Q: What surface of the target does the binder cover?

A: The target is a MoaD/ThiS family protein from a Desulfurococcaceae archaeon. The binder, a 92-residue minibinder, lays two helices over a largely hydrophobic face of its beta sheet and along its C-terminal tail. All structures and outcomes here are computed, not measured.

Q: These are the starting sequences.

Target: MVRVIYAGALRELAGVAEDVLRLPGGEVGLGELLRRLVVLRPGLALAERVSPMIWVFVNGRQVLPTDSVRVRDGDTVLLMPPLYEGG

Binder: GRVILEVRYRGKDVVARADLSGLSKEERKAKLVEAQSEFVKRMQAVVRESDDDDEDAELEEFFEFSGASNPGLQKQFREFVKDLLFAFKLFR

How are edits compared?

A: Each design alters the template, the best binder so far, and replaces it only if predicted to be better.

Q: Is Lys29Arg/Phe86Asp harmful or helpful?

A: Neither, by prediction, so the template stays. In the first helix, arginine rests against target Tyr84 as lysine does. In the second, aspartate gives up phenylalanine's contact with target Ile5, which suggests that contact is dispensable.

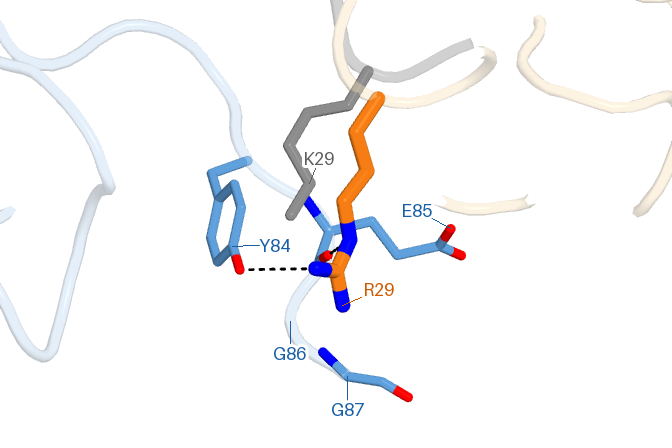
Lys29Arg beside target Tyr84 and Glu85, with the old side chain gray, the new one orange and target residues blue. Dashes in these pictures mark polar contacts in a single prediction; the description keeps to bonds found in a majority of the models.

Q: Does Lys29Leu/Ser37Ile give better affinity than the template has?

A: No, poorer predicted affinity. Leucine keeps the contact with target Tyr84, and isoleucine leans on target Trp55, which serine only grazes. However, binder Arg28 loses its salt bridge to target Glu85, and binder Val33 loses touch with the tail. Either edit could be responsible.

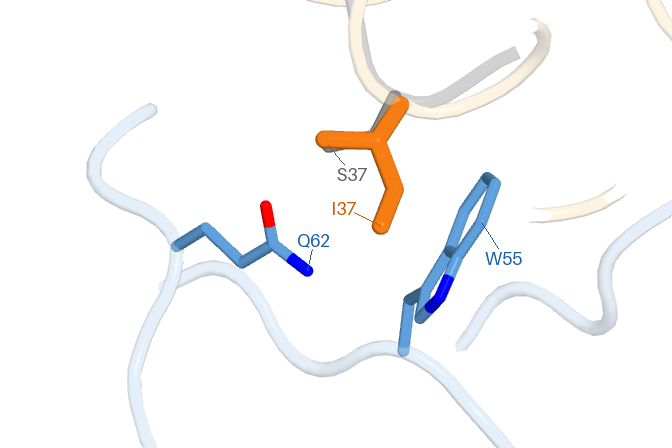
Ser37Ile near target Trp55 and Gln62.

Q: Does Phe80Trp/Ala87Tyr sacrifice binding strength?

A: No, predicted strength improves, and this becomes the template. Both sit in the second helix. Tryptophan keeps phenylalanine's contacts with target Trp55, Met80 and Leu83, and adds a hydrogen bond to the Pro81 backbone. Where alanine reaches only target Leu78, tyrosine also covers Phe57, Gly60 and Thr76 and hydrogen-bonds to the backbone of Phe57, Asn59, Gly60 and Thr76. Each new ring combines hydrophobic bulk with a polar group, though this design cannot divide the credit.

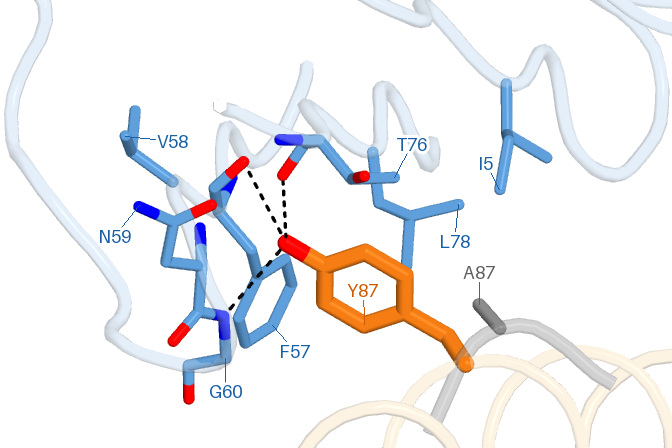
Ala87Tyr among target Phe57, Asn59, Gly60, Thr76 and Leu78.

Q: Is Phe86Tyr/Phe88Tyr harmful or helpful?

A: Harmful, the prediction says. Tyr86 meets target Ile5 more fully than phenylalanine does, while position 88 shifts from target Phe57 to Gly60. Neither hydroxyl finds a hydrogen bond across the interface, so they may add polarity for no return.

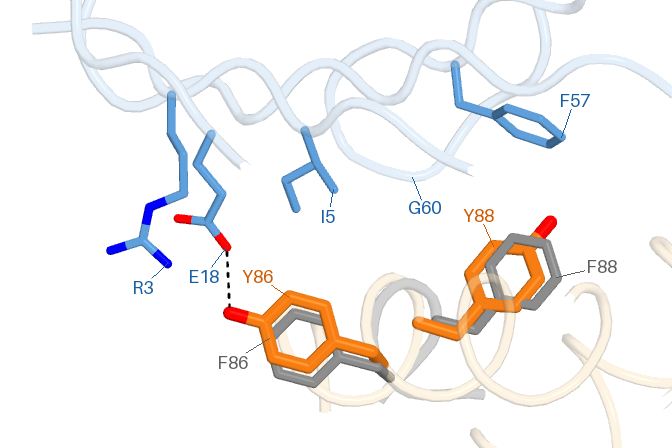
Phe86Tyr/Phe88Tyr near target Ile5, Phe57 and Gly60.

Q: Does Asp83Asn/Leu90Ile bring better affinity?

A: No, the computed affinity is poorer. Asp83, in the second helix, forms a salt bridge with target Arg11 and a hydrogen bond to the Gly8 backbone. Neutral asparagine replaces these with a hydrogen bond to Arg11. Position 90 only skims the target with either residue, making the lost charge the likelier cause.

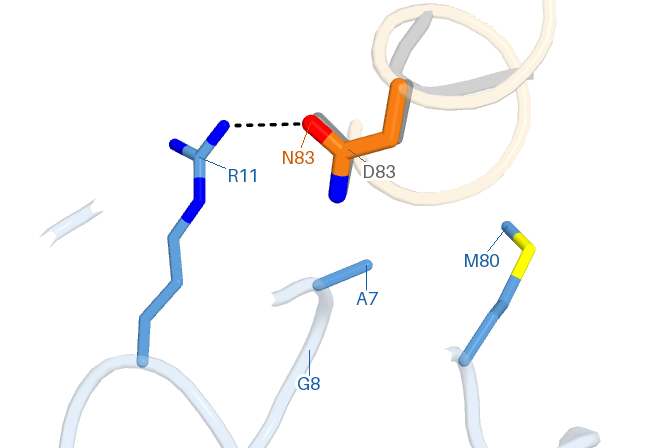
Asp83Asn beside target Ala7, Gly8 and Arg11.

Q: Does Gln44Asn/Tyr87Ala sacrifice binding strength?

A: Yes, a great deal, by prediction. The shorter asparagine, in the first helix, loses glutamine's hydrogen bond to the target's Gly60 backbone. Alanine drops all of tyrosine's hydrogen bonds and touches only target Leu78. Both edits thus loosen the hold on the same loop.

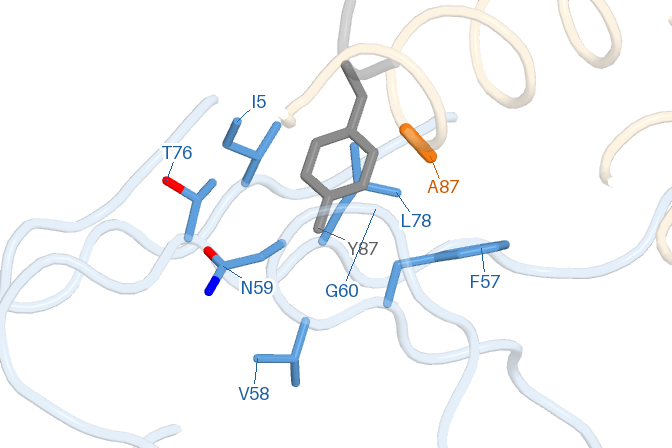
Tyr87Ala facing target Phe57, Gly60, Thr76 and Leu78.

Q: Is Gln36Glu harmful or helpful?

A: It is predicted to be harmful. Gln36, in the first helix, lies against target Trp55, Pro82 and Leu83 and hydrogen-bonds to the Leu83 backbone. Glutamate keeps all that and adds a bond to the Tyr84 backbone, but binder Arg28 and Phe65 lose hold of target Glu85. A negative charge may be costly in this hydrophobic spot near an acidic residue.

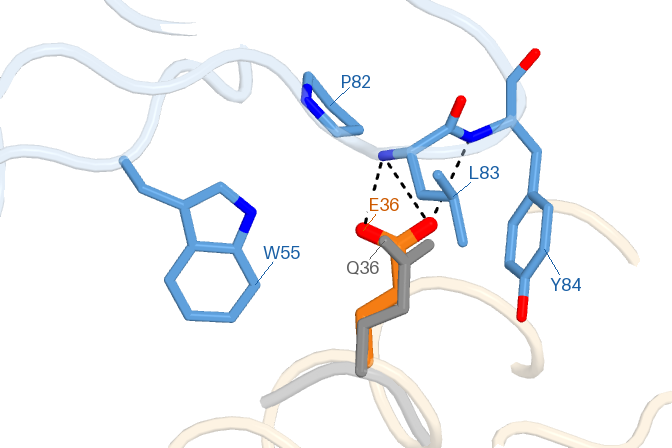
Gln36Glu among target Trp55, Pro82, Leu83 and Tyr84.

Q: Does Gln36Arg/Leu90Pro/Phe91Pro give better affinity?

A: No, far poorer predicted affinity. No reliable bound arrangement emerges, so there are no new contacts to read. Arginine may crowd glutamine's niche, and prolines may unravel the end of the second helix, where Phe91 meets target Asn59, Gly60 and Thr76.

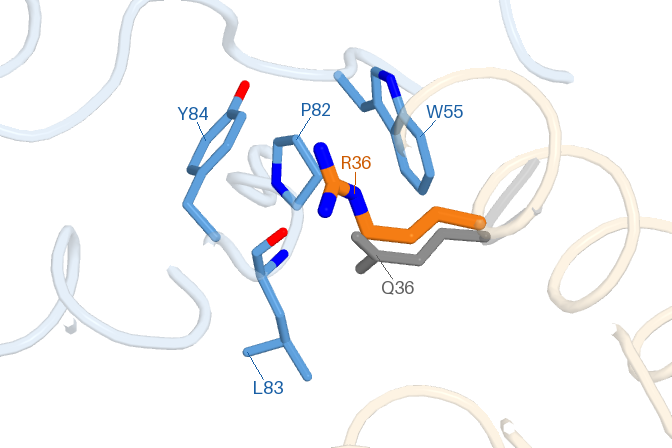
Gln36Arg laid onto the earlier design's pose, near target Trp55, Pro82 and Leu83.

Q: Does Tyr87Phe sacrifice binding strength?

A: Yes, modelled strength falls. The ring still covers target Phe57, Gly60, Thr76 and Leu78, but the backbone hydrogen bonds vanish. Since only the hydroxyl is removed, this is direct evidence that it contributes.

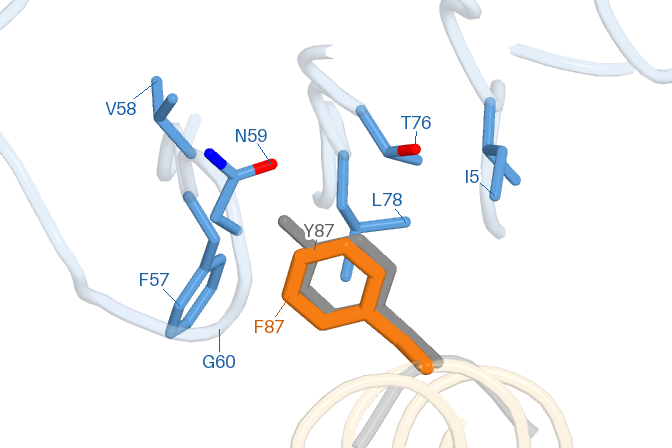
Tyr87Phe among target Phe57, Asn59, Gly60, Thr76 and Leu78.

Q: Is Phe65Tyr/Tyr87Phe harmful or helpful?

A: Harmful, as computed. Position 65, on the binder's third strand, keeps its contact with target Glu85 and gains a hydrogen bond to it. That apparently cannot make up for the backbone bonds lost again at 87.

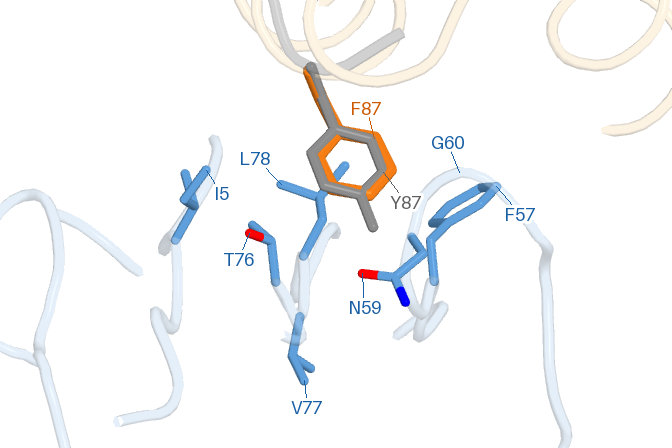
Tyr87Phe near target Phe57, Gly60, Thr76 and Leu78.

Q: Does Arg28His/Phe65Glu/Leu84Phe improve affinity?

A: No, predicted affinity is much poorer. Histidine loses the salt bridge to target Glu85, and glutamate replaces a ring lying against that same acid, perhaps repelling it. In the second helix, Phe84 only brushes target Met80, where leucine sits snugly. Binder Val33 and Gln36 also lose tail contacts, so the damage is hard to assign.

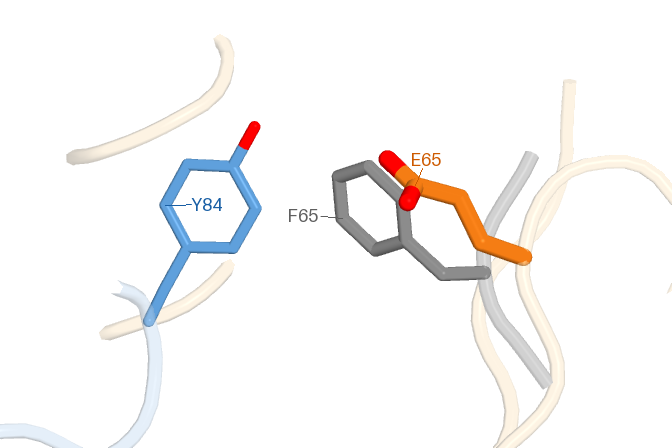
Phe65Glu near target Tyr84, with the old binder laid onto the new pose.

Q: Does Ser37Asn/Gln44Lys/Tyr87Ala sacrifice binding strength?

A: Yes, strength is expected to drop. Asparagine adds a hydrogen bond to target Trp55, but lysine loses the one to Gly60, and alanine keeps only contacts with target Phe57 and Leu78. The drop is milder than with Gln44Asn/Tyr87Ala, possibly because Asn37 compensates.

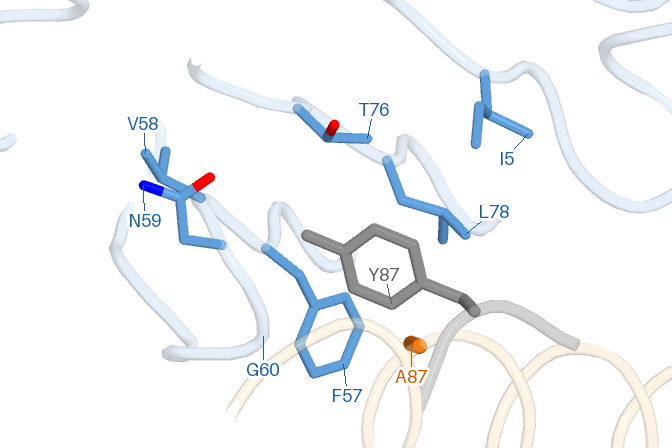
Tyr87Ala opposite target Phe57, Gly60, Thr76 and Leu78.

Q: Is Arg28Leu/Trp80Tyr/Asp83Ile harmful or helpful?

A: Harmful, in the prediction. Leucine and isoleucine cannot form the salt bridges to target Glu85 and Arg11, although isoleucine touches target Ala7 and Leu78. Tyr80 preserves the bond to the target's Pro81 backbone but leaves Trp55. Any of these losses could matter.

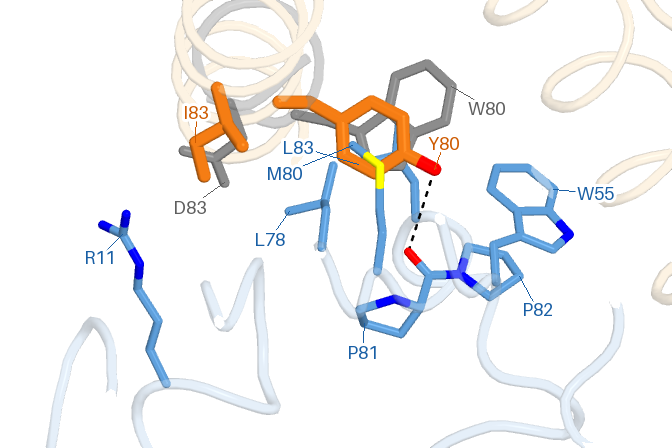
Trp80Tyr/Asp83Ile near target Arg11, Trp55, Met80 and Pro81.

Q: Does Gln44Thr/Tyr87Met give better affinity?

A: No, far poorer computed affinity. Threonine makes no lasting contact in place of glutamine's bond to target Gly60. Methionine reaches target Phe57, Gly60 and Leu78 but makes none of tyrosine's hydrogen bonds, again suggesting that hydrophobic filling is insufficient here.

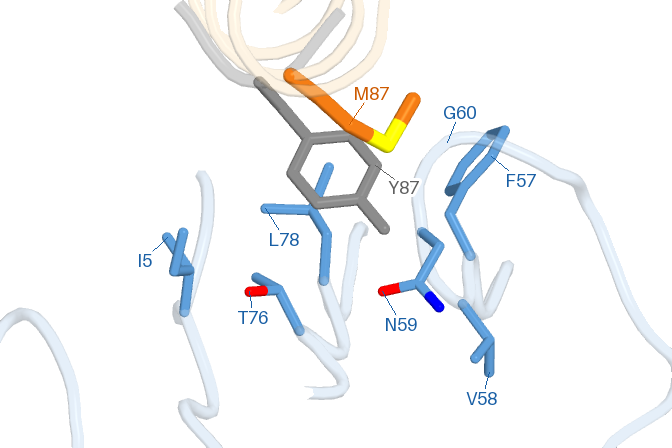
Tyr87Met among target Phe57, Gly60 and Leu78.

Q: Does Ser37Thr/Tyr87Trp sacrifice binding strength?

A: Yes, the predicted loss is large. Threonine has less contact with target Trp55 than serine does. Tryptophan spreads further than tyrosine, reaching target Ile5 and Val77, yet forms no backbone hydrogen bonds. Its bulk probably suits the site poorly.

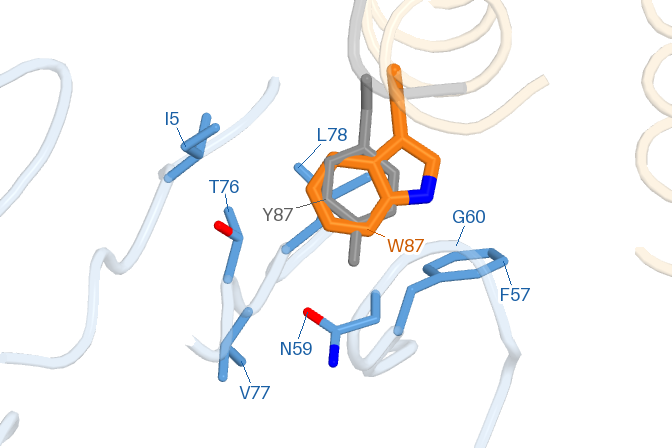
Tyr87Trp among target Ile5, Phe57, Thr76, Val77 and Leu78.

Q: Is Phe91Leu harmful or helpful?

A: Helpful, by prediction, and it joins the template. At the end of the second helix, leucine keeps the contact with target Asn59 but leaves Gly60 and Thr76. Binder Phe86 and Leu90 settle against target Ile5 and Arg3, so the smaller side chain may let the helix seat better. The gain comes despite losing binder Arg28's salt bridge.

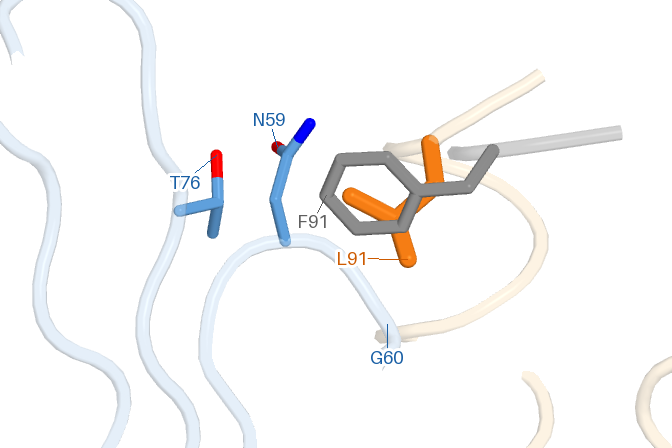
Phe91Leu beside target Asn59, Gly60 and Thr76.

Q: Does Val33Leu/Glu58Asp/Phe86Arg bring better affinity?

A: No, about equal predicted affinity, so the template stands. Leu33, in the first helix, adds target Met53 and Pro82 to valine's Trp55 and Tyr84. Position 58, in a loop, has no stable target contact either way. Arginine trades the contact with target Ile5 for a salt bridge to Glu18, but sits near the like-charged Arg3. Gains and losses may cancel.

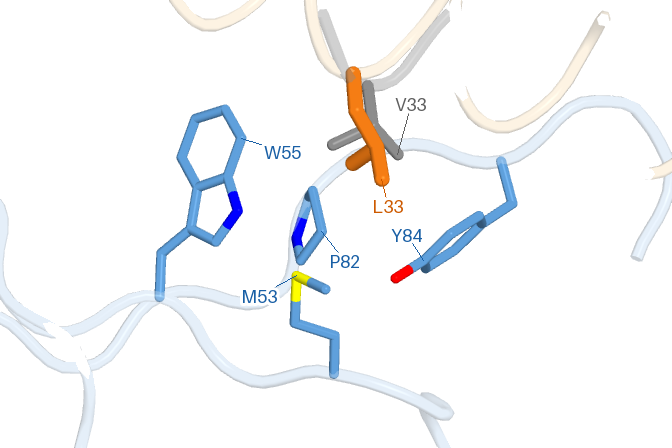
Val33Leu among target Met53, Trp55, Pro82 and Tyr84.

Q: Does Val33Leu/Ser37Arg/Lys82Leu sacrifice binding strength?

A: No, modelled strength improves, making this the template. Leu33 again reaches target Met53 and Pro82, keeping Trp55 but leaving Tyr84. Arginine lies against Trp55, which serine only grazes, and such cations often pair well with aromatic rings. Position 82 has no lasting target contact before or after. Better coverage around Trp55 is a plausible reason, but no edit is isolated.

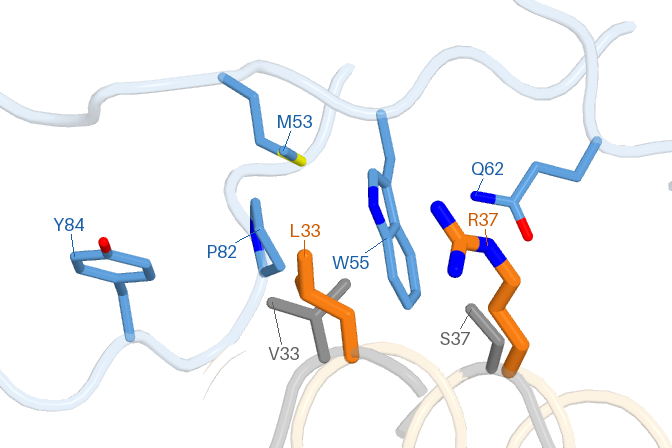
Val33Leu/Ser37Arg near target Met53, Trp55 and Pro82.

Q: Is Tyr87His harmful or helpful?

A: Very harmful, as predicted here. Histidine keeps a hydrogen bond to the target's Gly60 backbone and touches Thr76 and Leu78, but loses the Phe57 contact and the bonds to Asn59 and Thr76. It seems too short and polar to do tyrosine's job.

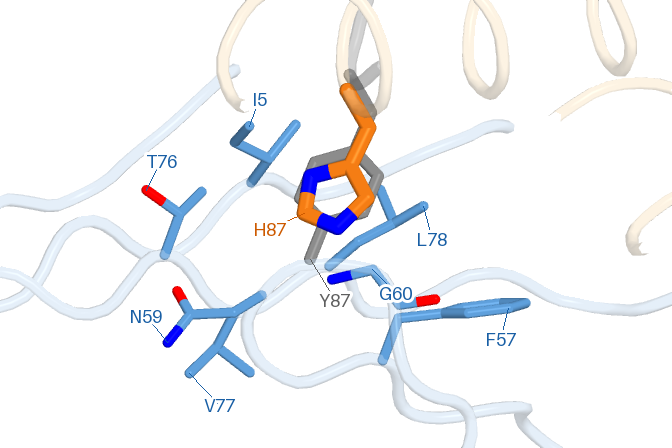
Tyr87His near target Phe57, Asn59, Gly60, Thr76 and Leu78.

Q: Which design is best overall?

A: The one carrying Val33Leu/Ser37Arg/Phe80Trp/Lys82Leu/Ala87Tyr/Phe91Leu. It is predicted to bind far better than the starting binder, with a confidently modelled interface.

Final binder: GRVILEVRYRGKDVVARADLSGLSKEERKAKLLEAQREFVKRMQAVVRESDDDDEDAELEEFFEFSGASNPGLQKQFREWVLDLLFYFKLLR

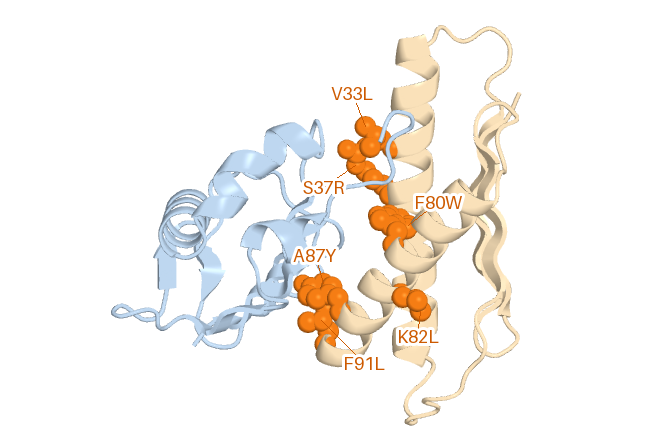
The final complex, with the target pale blue, the binder pale orange and side chains that differ from the start as orange spheres.

Q: What does this target want from a binder?

A: The predictions most clearly favor tyrosine at binder position 87, its ring against target Phe57 and Leu78 and its hydroxyl reaching the backbone around Asn59, Gly60 and Thr76. Nearby, they prefer leucine to phenylalanine at 91.

Around target Trp55 and the tail, they favor neutral glutamine at 36. With less certainty, because these edits come in groups, they favor tryptophan at 80, leucine at 33 and arginine at 37, along with aspartate at 83 facing target Arg11. Binder Val40, Phe63, Phe65, Phe77 and Leu84 supply further nonpolar contact, while position 86 appears fairly tolerant.

The predictions argue against replacing Tyr87 or putting a charge at 36, and more tentatively against an acid at 65 or prolines at the end of the second helix. Extra contacts alone are a poor guide: the favored side chains seem to fit the hydrophobic face while meeting the polar backbone along its edges.